A glutamate in a loop stood out at the binding site of the target, an ABM domain-containing protein from Actinomycetes: in the starting model, an arginine, an aspartate and a methionine of the binder all gathered around it. The binder was a 91-residue minibinder that met the target mainly through its second helix.

Target sequence: MIYEYAYLYITRGREAEFERALVAASPILRSAEGCRSVDLYRDVEAEGPYLLRVGWASLEDHVEKFPKSKQAPEFAAAIEHFFDREPTLRHFDSQPVGAGIG

Starting binder sequence: NKKKMTKEEAEKDRKRKKELEDEMEYLEEEIKKLKKIVKIAEELNGGGGDEELERIIRIAKRRIYRNYTRIWMDMIMEIRLERRLREYAKQ

The two are predicted to dock like this:
Amino acid sequence: MIYEYAYLYITRGREAEFERALVAASPILRSAEGCRSVDLYRDVEAEGPYLLRVGWASLEDHVEKFPKSKQAPEFAAAIEHFFDREPTLRHFDSQPVGAGIG
Amino acid sequence: NKKKMTKEEAEKDRKRKKELEDEMEYLEEEIKKLKKIVKIAEELNGGGGDEELERIIRIAKRRIYRNYTRIWMDMIMEIRLERRLREYAKQ
């Protein structure tokens, strides 16, 4: 399993509207093959940015299958007009490094 | 905040949309080539143990994933440009 971490830059003043839109659109993501979770977080050090964390069964489910699915354009269309710039997106293994670090 | 888009802005958006489409097509072709490289390197490596072939496989796979990620970002931006151009055509 992997996590997609997308840092989203939302037009100032549209944050509440964006939050409602993302919540309403989240079933689109959850219906996609391999999608396991969808969580949205506010950045506490800046106004407007969000972190979208999406769990995927595999990297291929997100980067190869999802863009070809019916869900991808529907999800993008629901939220792209809130962005004030291109999102930053990275993928991470769901397994933490060194489970006994401490 | 509902500023009408000019003809010049629409032409810029059409050009950018074409650039994104061309980039996505290029990245898909590169992915096809990289997948062939991975397949050949895996076949030559057999049961494993060739460090250079394993390195080639790792590098190629990492690039495949990077290219797929770029394609997804390009698709989002293209959908945005399509919306902007539809709105221009209606004004």
């Amino acid at each position: 399993m992997i996590y997609e971490y997308a840092y989203l830059y939302i037009t100032r003043g549209r944050e509440a509207e964006f939050e409602r839109a993302l919540v309403a659109a989240s079933p689109i993501l959850r219906s996609a093959e391999g999608c396991r979770s969808v969580d949205l977080y506010r950045d506490v050090e800046a106004e407007g940015p969000y972190l979208l964390r999406v769990g995927w069964a595999s990297l291929e489910d997100h980067v190869e299958k999802f863009p070809k699915s019916k869900q991808a354009p529907e999800f993008a269309a629901a939220i792209e007009h809130f962005f004030d710039r291109e999102p930053t997106l990275r993928h991470f293994d769901s397994q933490p490094v060194g489970a006994g670090i401490g | 905040n509902k500023k009408k888009m000019t003809k010049e802005e629409a032409e810029k958006d059409r050009k950018r949309k074409k650039e994104l489409e061309d980039e996505m097509e290029y990245l898909e072709e590169e992915i096809k080539k990289l997948k062939k490289i991975v397949k050949i390197a895996e076949e030559l490596n057999g049961g494993g143990g060739d460090e250079e072939l394993e390195r080639i496989i790792r590098i190629a796979k990492r690039r495949i994933y990077r290219n797929y990620t770029r394609i997804w970002m390009d698709m989002i931006m293209e959908i945005r440009l399509e919306r902007r151009l539809r709105e221009y055509a209606k004004q």

All structures and outcomes here came from computational prediction, not measurement, and real binding may differ. Each step introduced mutations into the parent sequence, meaning the best binder design up to that point.

## Step 1: K35N and I76H

K35N and I76H made the modelled interaction much weaker. K35, on the binder's first helix, had formed a salt bridge with target E64, while I76, on the second, had grazed target A76, E80 and F83. The variant could not be placed reliably. Losing the charge or putting polar histidine beside the phenylalanine could each have been responsible.

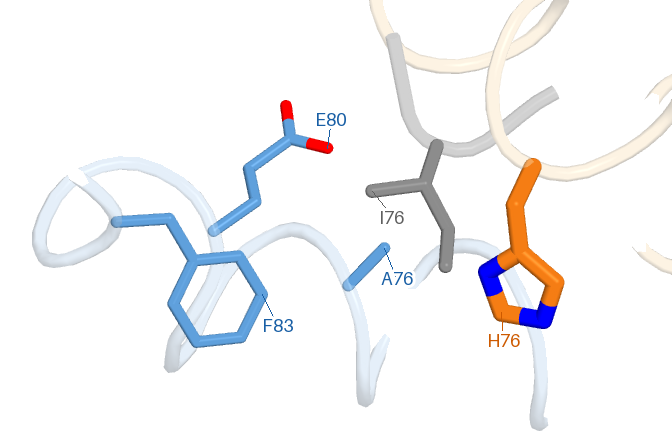
I76H near target A76, E80 and F83, with the old side chain in gray, the new one in orange and target residues in blue. Here and below, any dashes link polar atoms that lie close in one sampled model; the text counts only contacts that most of the models share.

## Step 2: T69F and M75V

With T69F and M75V, the predicted interaction became far weaker. Binder T69 had rested against H91 on a target strand, and M75 against target P67, A72 and P73. No dependable arrangement emerged for the variant. Phenylalanine may have been too bulky beside the strand, or valine too short to replace methionine.

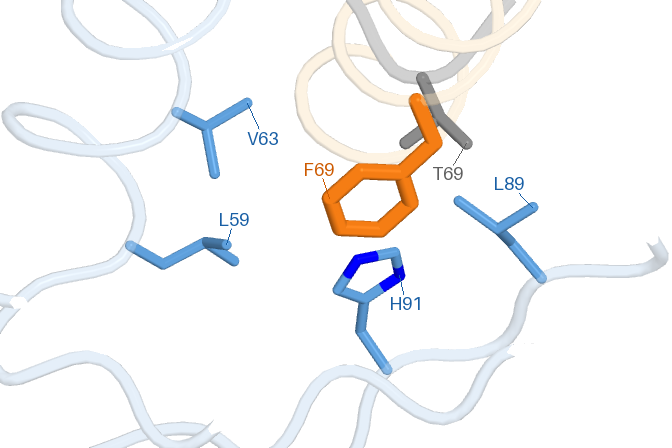
T69F among target L59, V63, L89 and H91.

## Step 3: M73H and M77K

M73H and M77K greatly weakened the modelled interaction. Binder M73 had covered target P87 and L89, and M77 had lain against target E86. Although lysine might have paired with that glutamate, the resulting complex was too uncertain to tell. This stretch of helix may have needed its nonpolar surface.

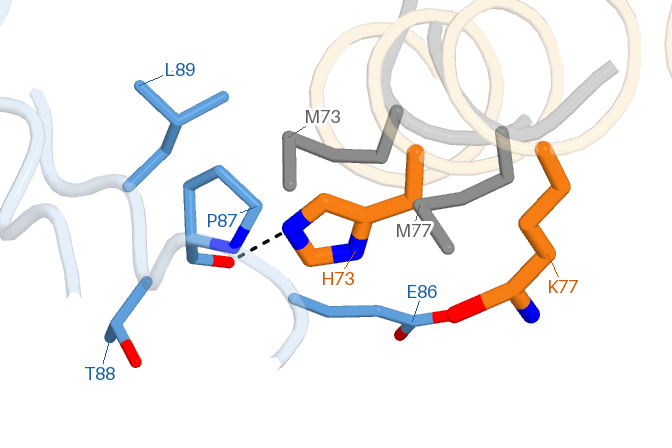
M73H and M77K beside target E86, P87, T88 and L89.

## Step 4: L20K and R80K

The computed interaction was weaker after L20K and R80K. Binder position 20 made no lasting contact in either form. K80 reproduced the arginine's salt bridge with target E80 and its hydrogen bonds to the backbone of target E80 and F83. The losses lay further along the helix, where Y65, T69 and M73 stopped packing against target E60, H91 and L89, respectively. The helix may have shifted, though neither mutation was tested alone.

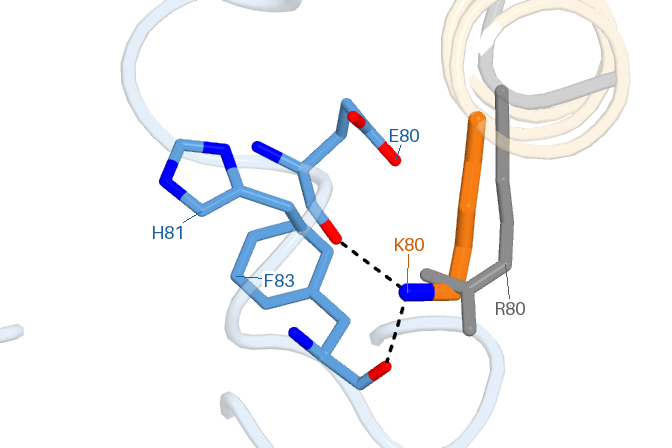
R80K next to target E80, H81 and F83.

## Step 5: E25K and M73I

E25K and M73I made the modelled interaction stronger, and both entered the parent sequence. Position 25, on the binder's first helix, had no persistent partner before or after. I73 leaned on target E86, whereas methionine had reached target P87 and L89. Binder T69 also gained target L89, and binder D74 no longer sat close to the like charge of target E86. The compact isoleucine may have seated the helix better, although the added positive charge could also have suited this acidic target.

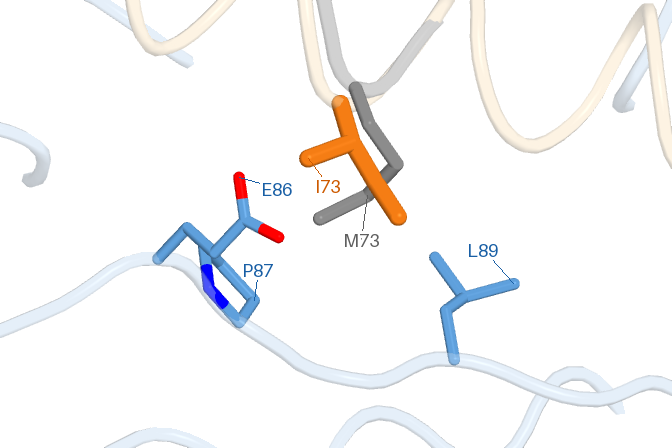
M73I with target E86, P87 and L89.

## Step 6: Y68L and D74N

Y68L and D74N strengthened the predicted interaction and were carried forward. L68 kept the tyrosine's packing against target V63 and E64 without its hydrogen bond to the glutamate, suggesting that the bond was dispensable. Binder M75 lost touch with target P73. Position 74 had no regular contact in either model, but removing a negative charge near target E86 may have eased longer-range repulsion. The two contributions could not be separated.

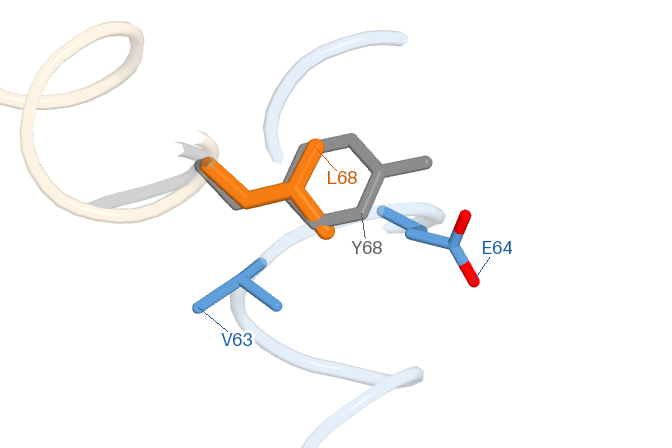
Y68L alongside target V63 and E64.

## Step 7: W72Y and M77F

A weaker modelled interaction followed W72Y and M77F. Binder W72 had nestled against target F66, P67 and A72; tyrosine gave up the alanine and reached target H62 and L89. F77 added target F83 and P87 to the methionine's contact with target E86. However, binder R83 no longer lay against target E80 and H81, so the new aromatic contacts may have come at the expense of the fit near the helix's end.

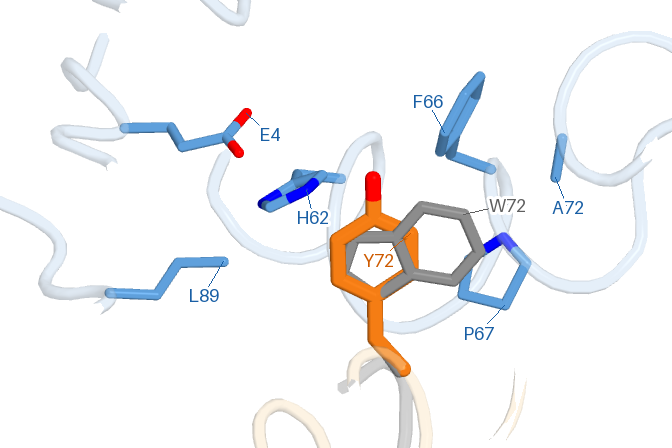
W72Y amid target H62, F66, P67, A72 and L89.

## Step 8: D22E and I73M

D22E and I73M left the computed interaction weaker. Binder position 22 stayed out of regular contact. Methionine at 73 added target P87 to the contacts with target E86 and L89 that isoleucine made in the parent sequence. Meanwhile, binder R70 lost its salt bridge with target E86, and L68 drew away from target E64. The longer side chain plausibly disturbed its neighbours.

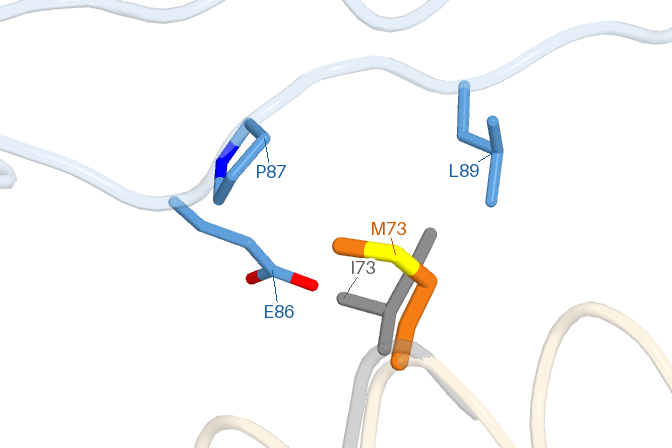
I73M facing target E86, P87 and L89.

## Step 9: I73Y and I76H

The modelled interaction became much weaker with I73Y and I76H. Binder I73 had fitted against target E86 and L89, and I76 against target A76 and F83. The variant had no trustworthy placement. Larger, more polar rings may have suited these close-packed positions poorly, consistent with step 1, which also included I76H.

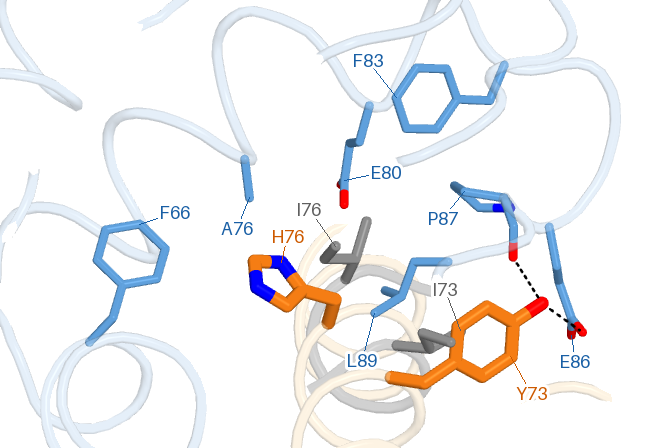
I73Y and I76H near target A76, F83, E86, P87 and L89.

## Step 10: R16E and R80V

R16E and R80V sharply weakened the predicted interaction. Binder R16 had only brushed target E86, whereas R80 had paired with target E80 and hydrogen-bonded to the target backbone there and at F83. The new binding geometry was uncertain. Valine cannot make those side-chain bonds, and glutamate at 16 may have added repulsion from the acidic loop.

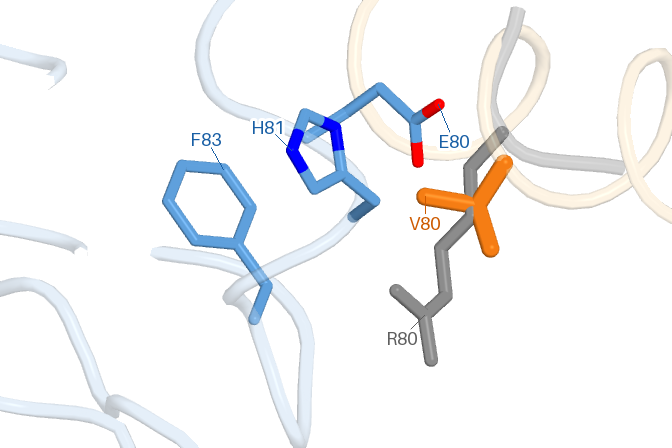
R80V laid onto the pose of the parent sequence, with target E80, H81 and F83.

## Step 11: L68Y and I73M

L68Y and I73M, both returns to starting residues, gave a far weaker modelled interaction. Y68 kept its packing and regained the hydrogen bond to target E64, while M73 exchanged target E86 for P87 and retained target L89. These contacts did not explain so large a drop. The milder result of step 8, which shared I73M, hinted that leucine at 68 mattered too.

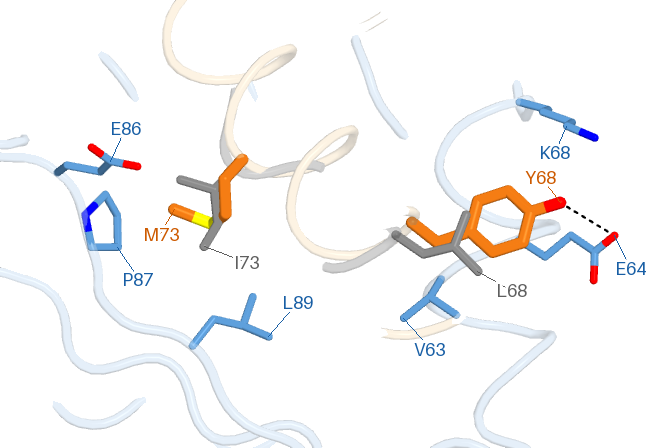
L68Y and I73M with target V63, E64, E86, P87 and L89.

## Step 12: Y65S and R83Q

After Y65S and R83Q, the computed interaction was much weaker. Binder Y65 had covered target L59 and E60 and hydrogen-bonded to the latter; serine scarcely reached the leucine. Binder R83 had lain along target E80 and H81, forming a salt bridge with the glutamate; glutamine only skimmed target A77 and E80. Binder R80 also lost its bridge to target E80. A new one between binder R16 and target E86 apparently could not offset thinner contact at both ends of the interface.

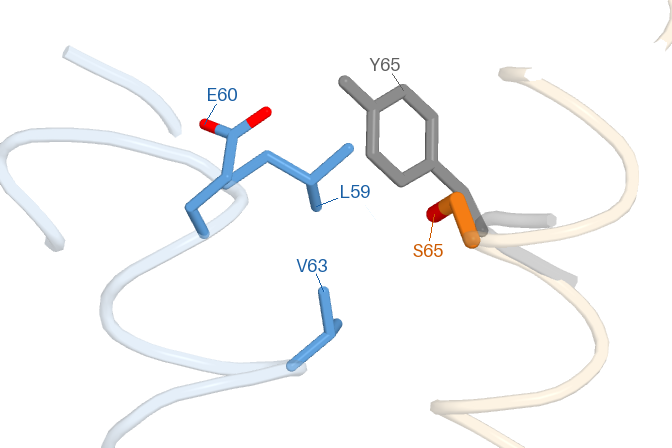
Y65S beside target L59, E60 and V63.

## Step 13: I73T and R83A

I73T and R83A also made the modelled interaction far weaker. T73 held on to target L89 but lost target E86. A83 hardly reached target E80, giving up the arginine's salt bridge and its contact with target H81. Together with step 12, this suggested a need for a long, positive side chain at binder position 83, though neither step isolated it.

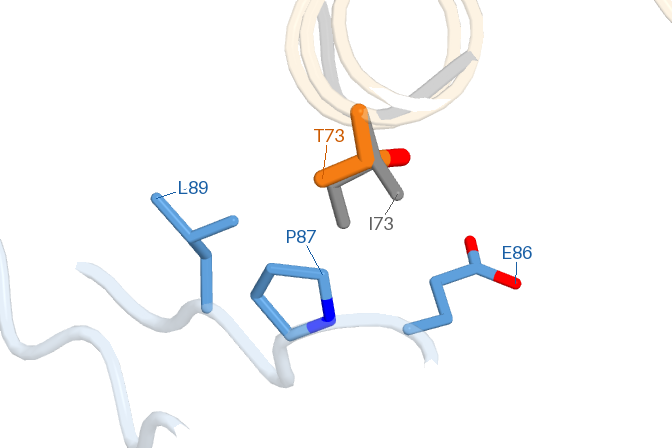
I73T next to target E86, P87 and L89.

## Step 14: L68Y and R80Y

The predicted interaction weakened greatly with L68Y and R80Y. Y68 again added a hydrogen bond to target E64. Y80 still touched target E80, but lacked the arginine's salt bridge and its bonds to the target backbone. An uncharged ring seemed a poor substitute there, although tyrosine at 68 may have shared the cost.

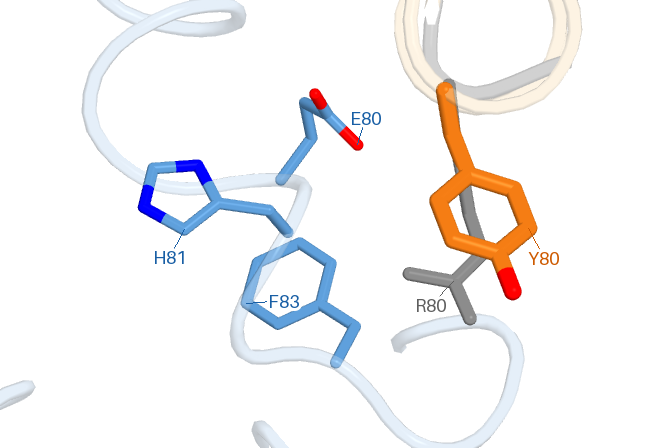
R80Y by target E80, H81 and F83.

## Step 15: N67H and I79M

N67H and I79M left the modelled interaction essentially unchanged, and the parent sequence was retained. Binder position 67 engaged no target residue consistently. I79 had touched target P73, and methionine extended along the same target helix to A76 and A77. That gain may have been cancelled as binder R80 lost its salt bridge and backbone hydrogen bond with target E80.

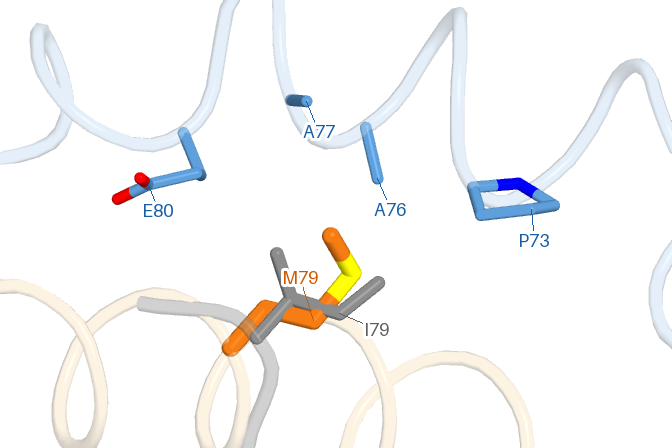
I79M along target P73, A76, A77 and E80.

## Step 16: M75F and I76M

M75F and I76M produced a weaker computed interaction. F75 met target P73 where methionine had met target P67. M76 made only glancing contacts in place of the isoleucine's close fit against target A76 and F83. Binder Y65 gained target V63 and I79 moved from target P73 to E80, but W72 lost target P67 and R80 lost its bond to the backbone of target E80. The looser fit at 76 was one possible cause.

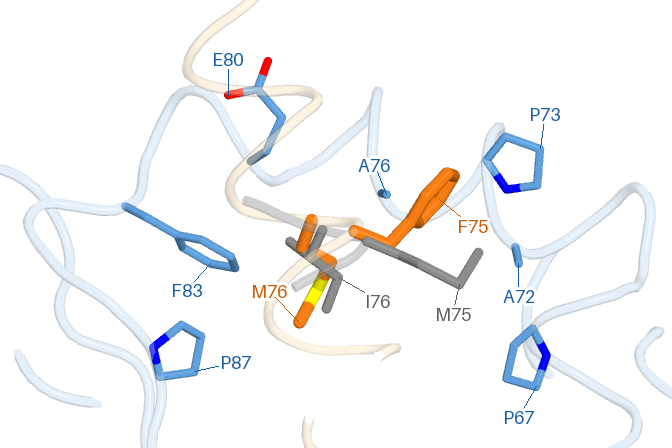
M75F and I76M among target P67, P73, A76, E80 and F83.

## Step 17: T69V and I73Y

With T69V and I73Y, the modelled interaction got much weaker. Binder T69 had sat against target L89 and H91, and I73 against target E86 and L89. The variant's position on the target was unresolved. Valine is close to threonine in size, so crowding by tyrosine, also present in step 9, seemed plausible, but loss of the threonine hydroxyl could not be excluded.

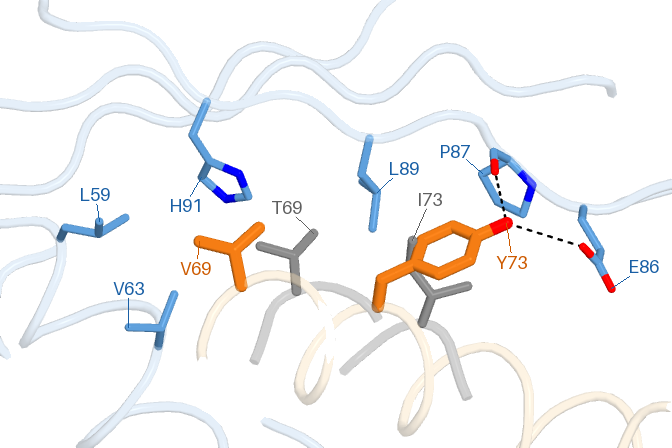
T69V and I73Y near target E86, P87, L89 and H91.

## Step 18: Y65T and I79M

Y65T and I79M yielded a stronger modelled interaction, and both were kept. T65 preserved contact with target L59 while giving up the tyrosine's packing and hydrogen bond with target E60. M79 spread from target P73 across A76, A77 and E80. Binder W72 and M75 lost target P67, and R80 lost its bond to the backbone of target E80. Since I79M had brought no net gain in step 15, the benefit may have depended on threonine or on the combination.

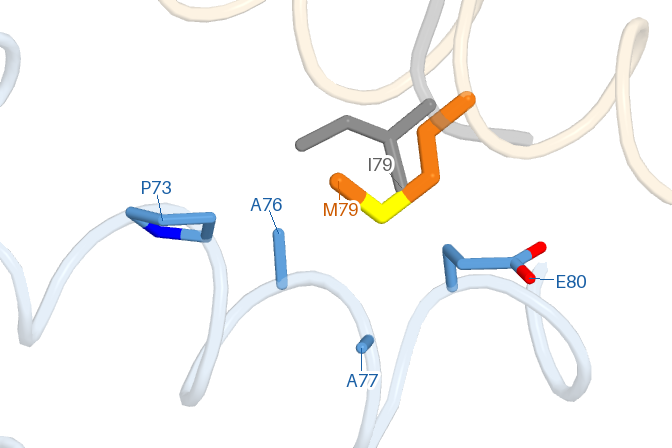
I79M against target P73, A76, A77 and E80.

## What the predictions favored

The best design came from step 18 and carried E25K, Y65T, Y68L, M73I, D74N and I79M. Its interface was confidently predicted, and its modelled interaction was far stronger than that of the starting binder.

Final binder sequence: NKKKMTKEEAEKDRKRKKELEDEMKYLEEEIKKLKKIVKIAEELNGGGGDEELERIIRIAKRRITRNLTRIWINMIMEMRLERRLREYAKQ

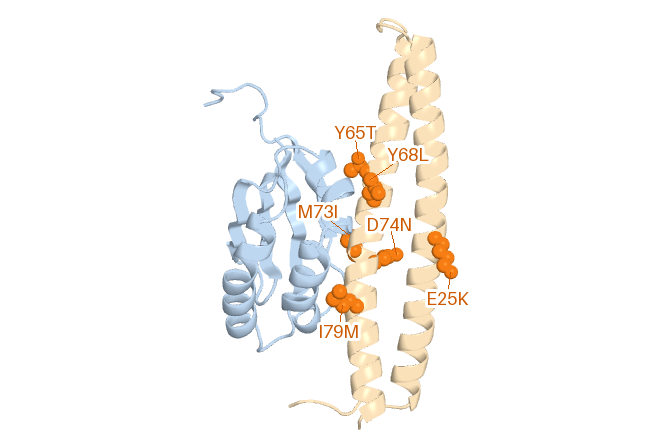
The whole final complex, with the target in pale blue, the binder in pale orange and side chains that differ from the start as orange spheres.

The predictions favored a largely nonpolar helical face bordered by positive charges. At one end, modest side chains sufficed: T65 against target L59, L68 against target V63 and E64, and T69 against target L89 and H91. In the middle, the large W72 ring met target F66 and A72, while the branched I73 and I76 met target E86 and F83, respectively. Flexible M77 also lay against target E86, and M79 followed the target helix from P73 to E80.

Around this face, binder K35 paired with target E64, R16 and R70 with target E86, and R83 with target E80, while R80 hydrogen-bonded to the backbone of target F83. Because mutations came in pairs, individual preferences remained inferences. Within that limit, the predictions favored keeping arginine at binder positions 80 and 83 and isoleucine at 73 and 76, and avoiding bulky rings at 69 and at 73, 75, 76 and 77.